# Shaping a minibinder for an actinomycete zinc-finger protein

The target is a transcription factor zinc-finger domain-containing protein from Actinomycetes.

Target sequence: MWLVECPSFWDQGLIRPLVTEHGKVVLMCDSCTAVWRTPSGIDEFDHVEPEAPEWSIGSDTHVRPGTTRWAELADVTSAGWGDLRWRELP

Starting minibinder: QPHFPLAPYFFDPPFSELHSEIAREFRRAGGNVEAFLAALYDILGRAKTAEEREYVERIIADFKRVYQ

Here is the predicted structure of the unmutated complex.
């Protein structure tokens, strides 16, 4: 599932919900891997780029490899984003 | 519209540090296909193991498939 096209870096990418090791749901571009903490931050370019070795996105939150997964409807619903216009992958 | 999904390589350990470097170069290239390819070949030339070379070669091949 995905929300909108990524507005940053390249003219491509789909912003998808991601479950972190902390149980939080964040939003990641499946192409450039930029991360937004909230949907409202997307249009404001309020993103971070997690990088090794910390993979930090701030607020003691990390998106470490092997510890994350793409979110499903239940995950985004539990995060309070179930009413957003989630789209199926092409 | 070309779509190169770099994130799946992020979820395919054990090459997370190498992926971090590749993702940074992808963002730095900012849509410039030739610049990103040049960065990928530079990273490939610095790879230390056969496994690292295969990882980068797979990314190069997949990227070319999308943008060629």
């Amino acid at each position: 599932m995905w929300l909108v096209e990524c507005p940053s870096f390249w003219d491509q990418g789909l912003i998808r919900p991601l479950v972190t090791e902390h149980g939080k749901v964040v939003l990641m571009c499946d192409s450039c891997t930029a991360v937004w903490r909230t949907p409202s931050g997307i249009d404001e370019f309020d993103h971070v780029e997690p990088e090794a070795p910390e993979w930090s996105i701030g607020s003691d939150t990390h998106v470490r490899p092997g510890t994350t997964r793409w979110a499903e409807l239940a995950d985004v619903t539990s995060a309070g984003w179930g009413d957003l216009r989630w789209r199926e992958l092409p | 519209q070309p779509h190169f999904p770099l994130a799946p390589y992020f979820f395919d350990p054990p090459f997370s540090e190498l992926h971090s470097e590749i993702a940074r170069e992808f963002r730095r290239a900012g849509g410039n296909v030739e610049a990103f390819l040049a960065a990928l070949y530079d990273i490939l030339g610095r790879a230390k193991t056969a496994e690292e070379r295969e990882y980068v070669e797979r990314i190069i091949a997949d990227f070319k498939r999308v943008y060629q």

Every structure and binding outcome described here comes from computation, not experiment.

## The N-terminal loop and first helix

The first candidate makes the swap H3→R. In the binder's opening loop, H3 rests against target L14 and hydrogen-bonds to target D30. Predicted binding is essentially unchanged, so the starting sequence remains the working design. Arginine keeps L14, reaches target Q12 and forms a salt bridge with D30, apparently a fair substitute for the histidine's bond.

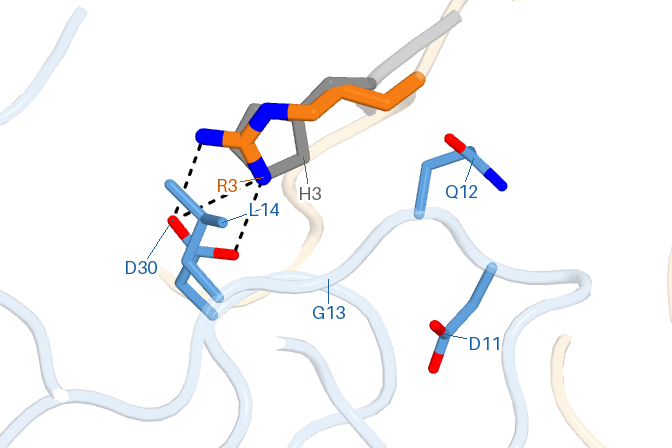
H3→R near target Q12, L14 and D30, with the old side chain gray, the new one orange and target residues blue. Only one of the repeated predictions is pictured each time, with dashes for its possible hydrogen bonds; the text follows the consensus of the predictions, so the two can differ.

H3→Y + L6→Q replaces the same histidine along with a first-helix leucine that touches target S31 and bonds backbone to backbone with target D30. The pair is predicted to diminish binding sharply. No reliable bound arrangement emerges, so contacts cannot explain the loss.

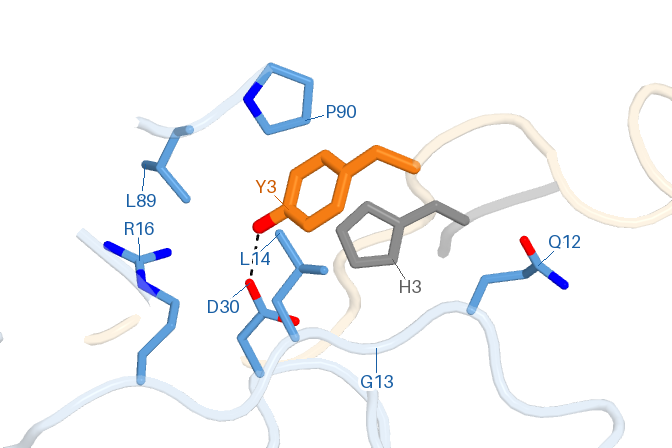
H3→Y, with target L14, R16 and D30.

P8→E + P13→E exchanges two binder prolines: P8, in the first helix, only grazes target D30, and P13, in the following loop, has no lasting contact. Together the swaps are predicted to boost binding, and both enter the working design. E8 forms a salt bridge with target R16 and hydrogen-bonds to target W70, while E13 meets target G66. Binder F11 also gains target R69. Pairing an acid with R16 is a plausible cause, though neither swap is tested alone.

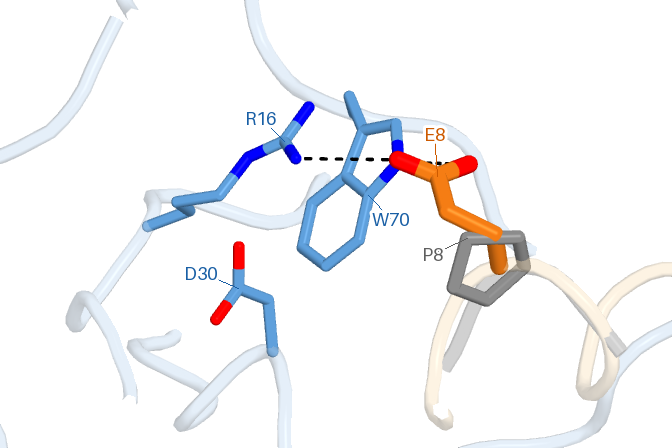
P8→E beside target R16, D30 and W70.

## Around target S31, C32 and T33

R27→L alters a second-helix arginine that hydrogen-bonds to the target's C32 backbone and T33, lies against its E49 and pairs with its E51. This is predicted to diminish binding greatly. Leucine touches target F9 and E49 but cannot make the polar bonds, which probably explains the drop despite new backbone bonds from the binder's opening loop.

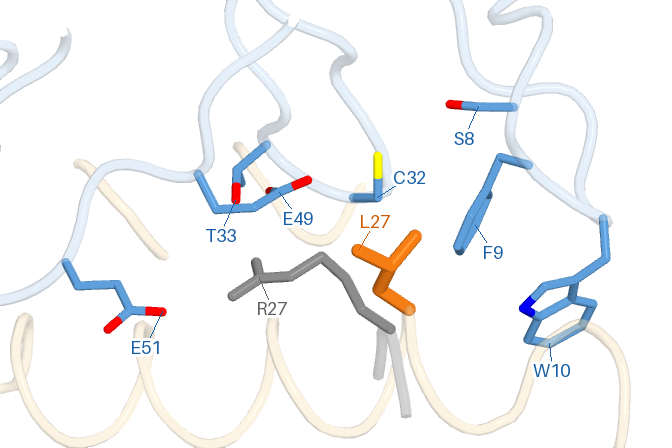
R27→L among target F9, C32, T33, E49 and E51.

Back in that loop, F4→L changes a residue whose backbone hydrogen-bonds to target S31. The swap is predicted to diminish binding. That bond survives, and the scattered contact shifts elsewhere offer no clear explanation. Perhaps the ring helps hold the binder's own loop in shape.

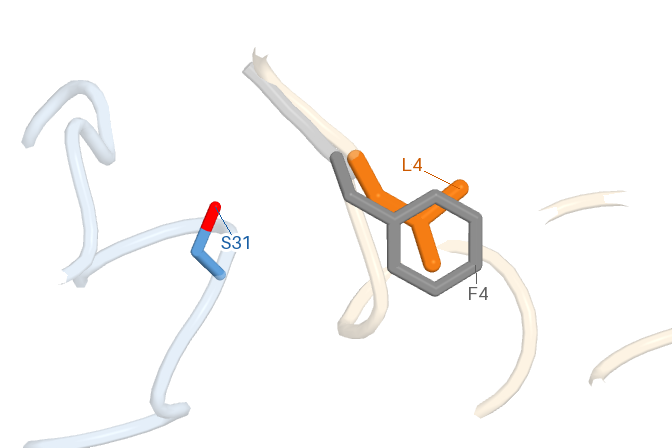
F4→L next to target S31.

H19→F replaces a second-helix histidine that only brushes target T33. Phenylalanine is predicted to boost binding and joins the two glutamates in the working design. Its ring settles against T33, where a nonpolar face may suit the threonine's methyl group better than histidine does.

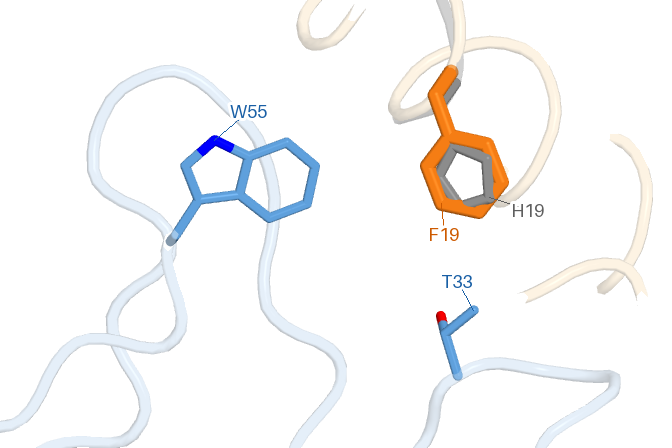
H19→F with target T33 and W55.

## The second helix near target E51

One residue along comes S20→D. The serine sits against target A52 and W55 and hydrogen-bonds to the A52 backbone. Modelled binding holds about level, and serine stays. Aspartate preserves those interactions and also touches target E51, but an acid beside another acid is unlikely to add much.

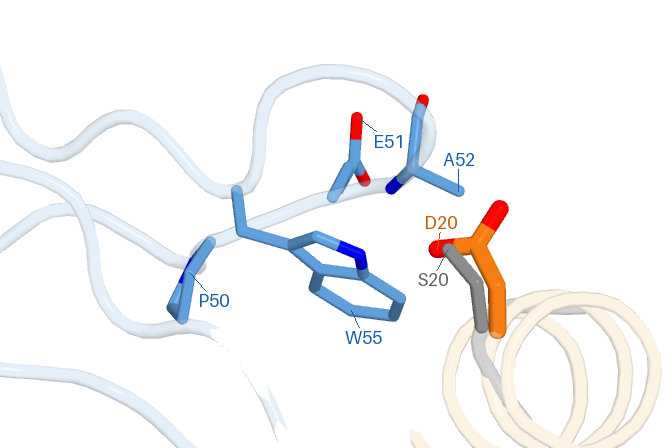
S20→D alongside target E51, A52 and W55.

R27→L returns, now with binder F19 present, removing the arginine's bonds to target C32, T33 and E51. It is again predicted to diminish binding, though less steeply. Leucine finds target F9 and E49 as before, and binder F26 loses target C32. A loss in both backgrounds suggests that this patch favors a long, positive hydrogen-bond donor.

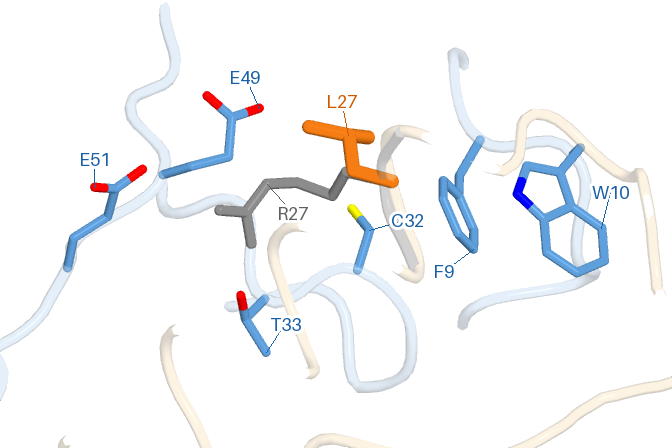
R27→L with target F9, C32, T33, E49 and E51.

## From target D30 to W70

In H3→Q + E8→V, the histidine's contacts are target L14 and D30, and the glutamate's are target R16 and W70. This candidate is predicted to diminish binding severely. Glutamine merely skims the surface and valine makes no persistent contact. Losing the R16 salt bridge probably matters, but its share cannot be separated from the histidine's.

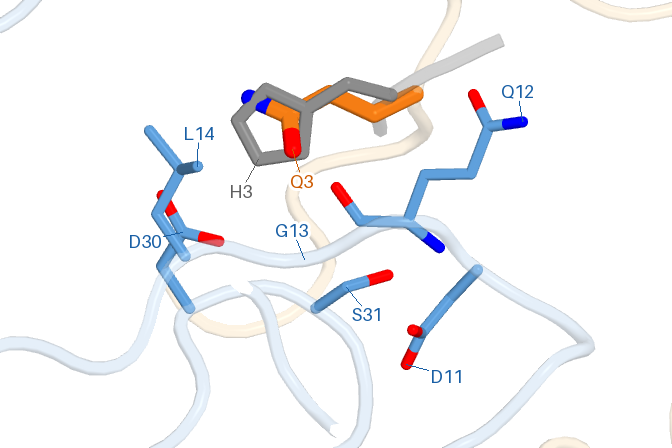
H3→Q near target Q12, L14 and D30.

A7→L + F11→Q changes the first helix, where A7 nestles against target D30 and W70, and F11 lies among target L18, T68, R69 and W70. The combination is predicted to diminish binding. Leucine adds target M28 and T33, and glutamine hydrogen-bonds to target G66 and T68, but binder E8 loses its bond to W70. The new bonds may not repay the lost aromatic burial, or leucine may crowd the helix.

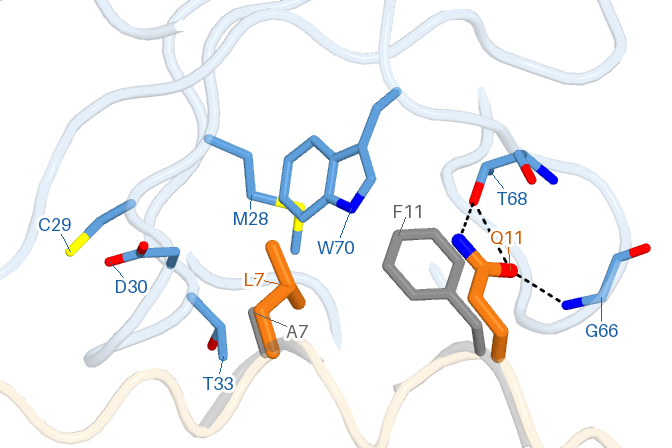
A7→L + F11→Q amid target M28, D30, G66, T68 and W70.

## The surfaces around target L14, W10 and W55

H3→R + F26→Y revisits the histidine beside target L14 and D30 and modifies a second-helix ring resting on target W10, S31 and C32. Predicted binding scarcely moves, and neither swap is kept. Arginine pairs with D30 but approaches the like-charged target R16, while tyrosine retains the ring contacts and hydrogen-bonds to S31. Since H3→R alone is neutral in the starting design, tyrosine is probably just tolerated.

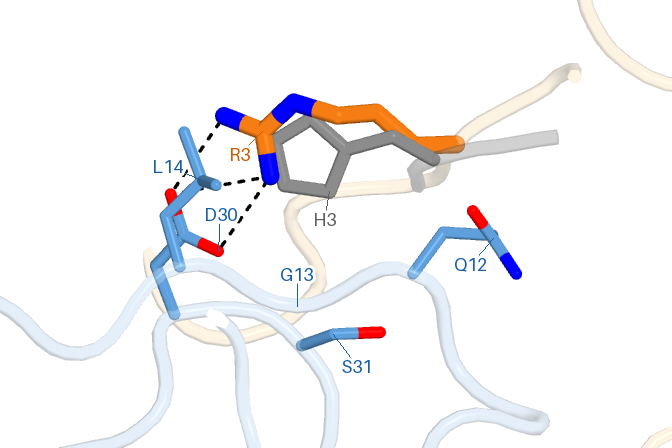
H3→R beside target Q12, L14 and D30.

S16→M + F26→A swaps a second-helix serine touching target W55, together with that same ring on target W10, S31 and C32. These changes are predicted to diminish binding. Methionine spans target W55 and P65, whereas alanine has no stable contact. The missing ring is the likelier cause, although methionine is never tried separately.

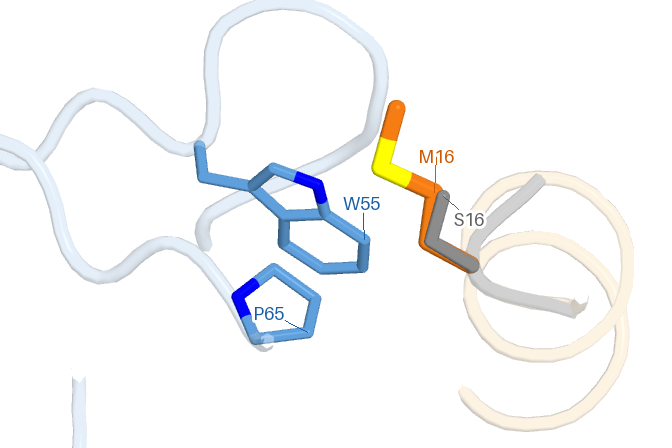
S16→M with target W55 and P65.

With H3→L + E8→W, hydrophobic residues replace the partners of target D30 (binder H3) and of target R16 and W70 (binder E8). The effect is predicted to diminish binding by a wide margin. Leucine contacts target Q12 instead, tryptophan finds no settled partner, and binder L6 shifts its backbone bond from target D30 to S31. Hydrophobic bulk seems a poor replacement for polar pairing on this charged patch.

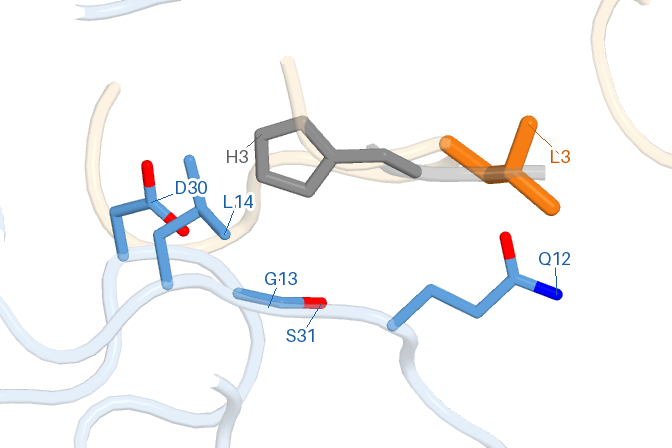
H3→L near target Q12, L14, D30 and S31.

F10→L + F26→Q exchanges two binder rings: F10 in the first helix, against target W55, V63, R64 and P65, and F26, against target W10, S31 and C32. This pairing is predicted to diminish binding. Leucine gains target M28 but gives up V63 and R64, and glutamine touches only target F9. Reduced burial at either site could be responsible.

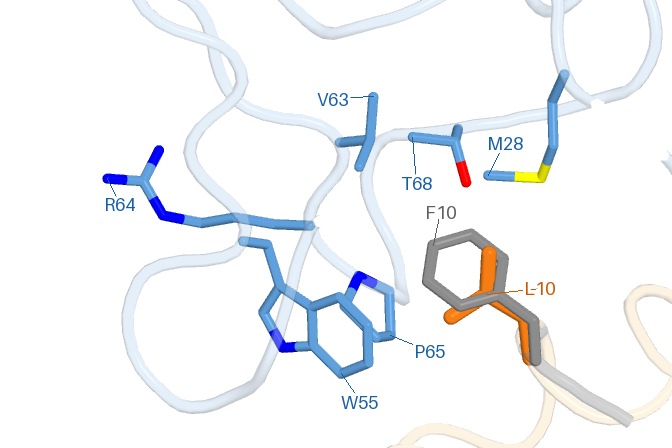
F10→L among target M28, W55, V63, R64 and P65.

F10→W enlarges the binder ring that faces target W55 and V63 through P65. Tryptophan is predicted to diminish binding. It keeps those neighbors and adds target L18, M28 and T68, while binder F11 loses T68. The larger ring may intrude on space that F11 already fills well, so touching more of the target need not help.

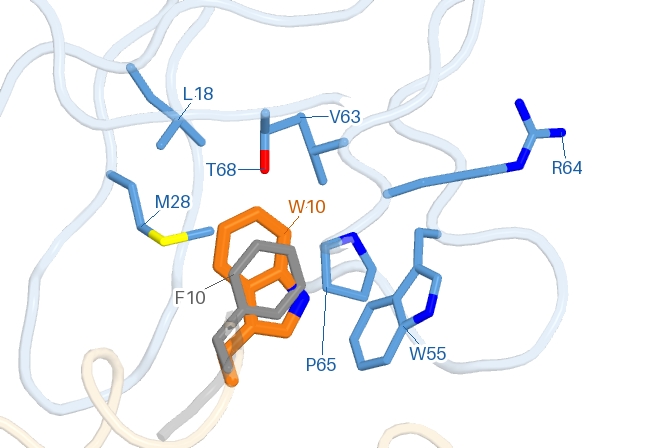
F10→W with target L18, M28, W55, P65 and T68.

## The binder's N-terminus and second helix

Q1→M + H3→G changes the terminal glutamine, which glances off target W10 and Q12, and the histidine on target L14 and D30. The two swaps are predicted to diminish binding. Both new residues make only faint contact, and binder L6 no longer rests on target S31. Glycine probably costs more than methionine, since it removes an engaged side chain and may loosen the loop.

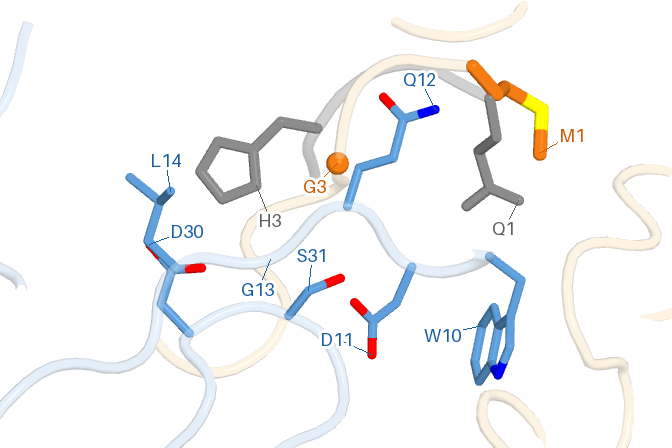
Q1→M + H3→G near target W10, Q12, L14 and D30.

On the second helix, R24→H replaces an arginine that forms a salt bridge with target E51. Binding is predicted to stay much the same, so arginine remains. Histidine hydrogen-bonds to E51, which may suffice while binder R27 still supplies a positive partner.

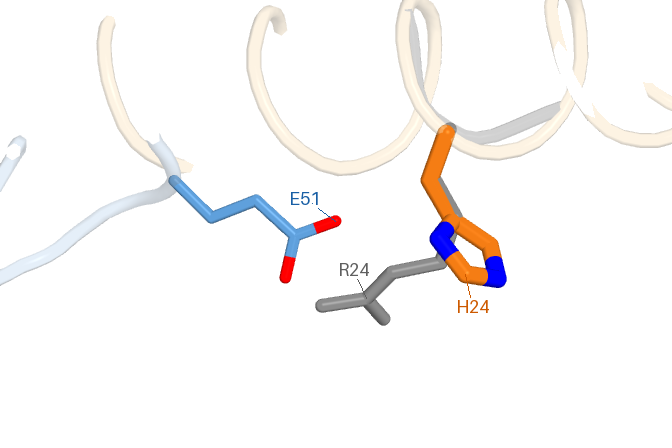
R24→H beside target E51.

## The whole interface

The best design carries P8→E + P13→E + H19→F, which together are predicted to boost binding greatly over the start, with a confidently modelled interface.

Final sequence: QPHFPLAEYFFDEPFSELFSEIAREFRRAGGNVEAFLAALYDILGRAKTAEEREYVERIIADFKRVYQ

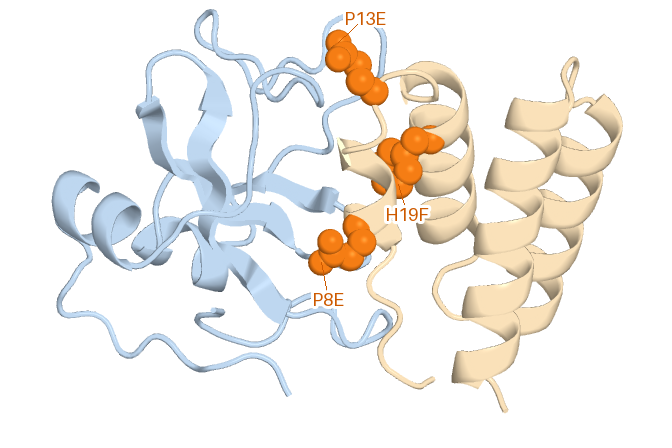
The final complex, with the target pale blue, the binder pale orange and the side chains that differ from the start as orange spheres.

The predictions favor a binder that matches the target's charges and covers its nonpolar patches with rings. The clearest polar preference is arginine at binder position 27, facing target C32, T33 and E51. Glutamate at 8, opposite target R16 and W70, also looks important, though it arrives with glutamate at 13 and is only ever changed in pairs. Position 3 accepts histidine or arginine against target D30, as does position 24 against target E51, and position 20 takes serine or aspartate.

Phenylalanine is favored at binder positions 4, 10 and 19. Paired swaps also point to phenylalanine at 11, alanine at 7, and phenylalanine or tyrosine at 26. The predictions argue against trading the charged or hydrogen-bonding anchors for hydrophobic residues, stripping away the rings, or enlarging position 10 to tryptophan.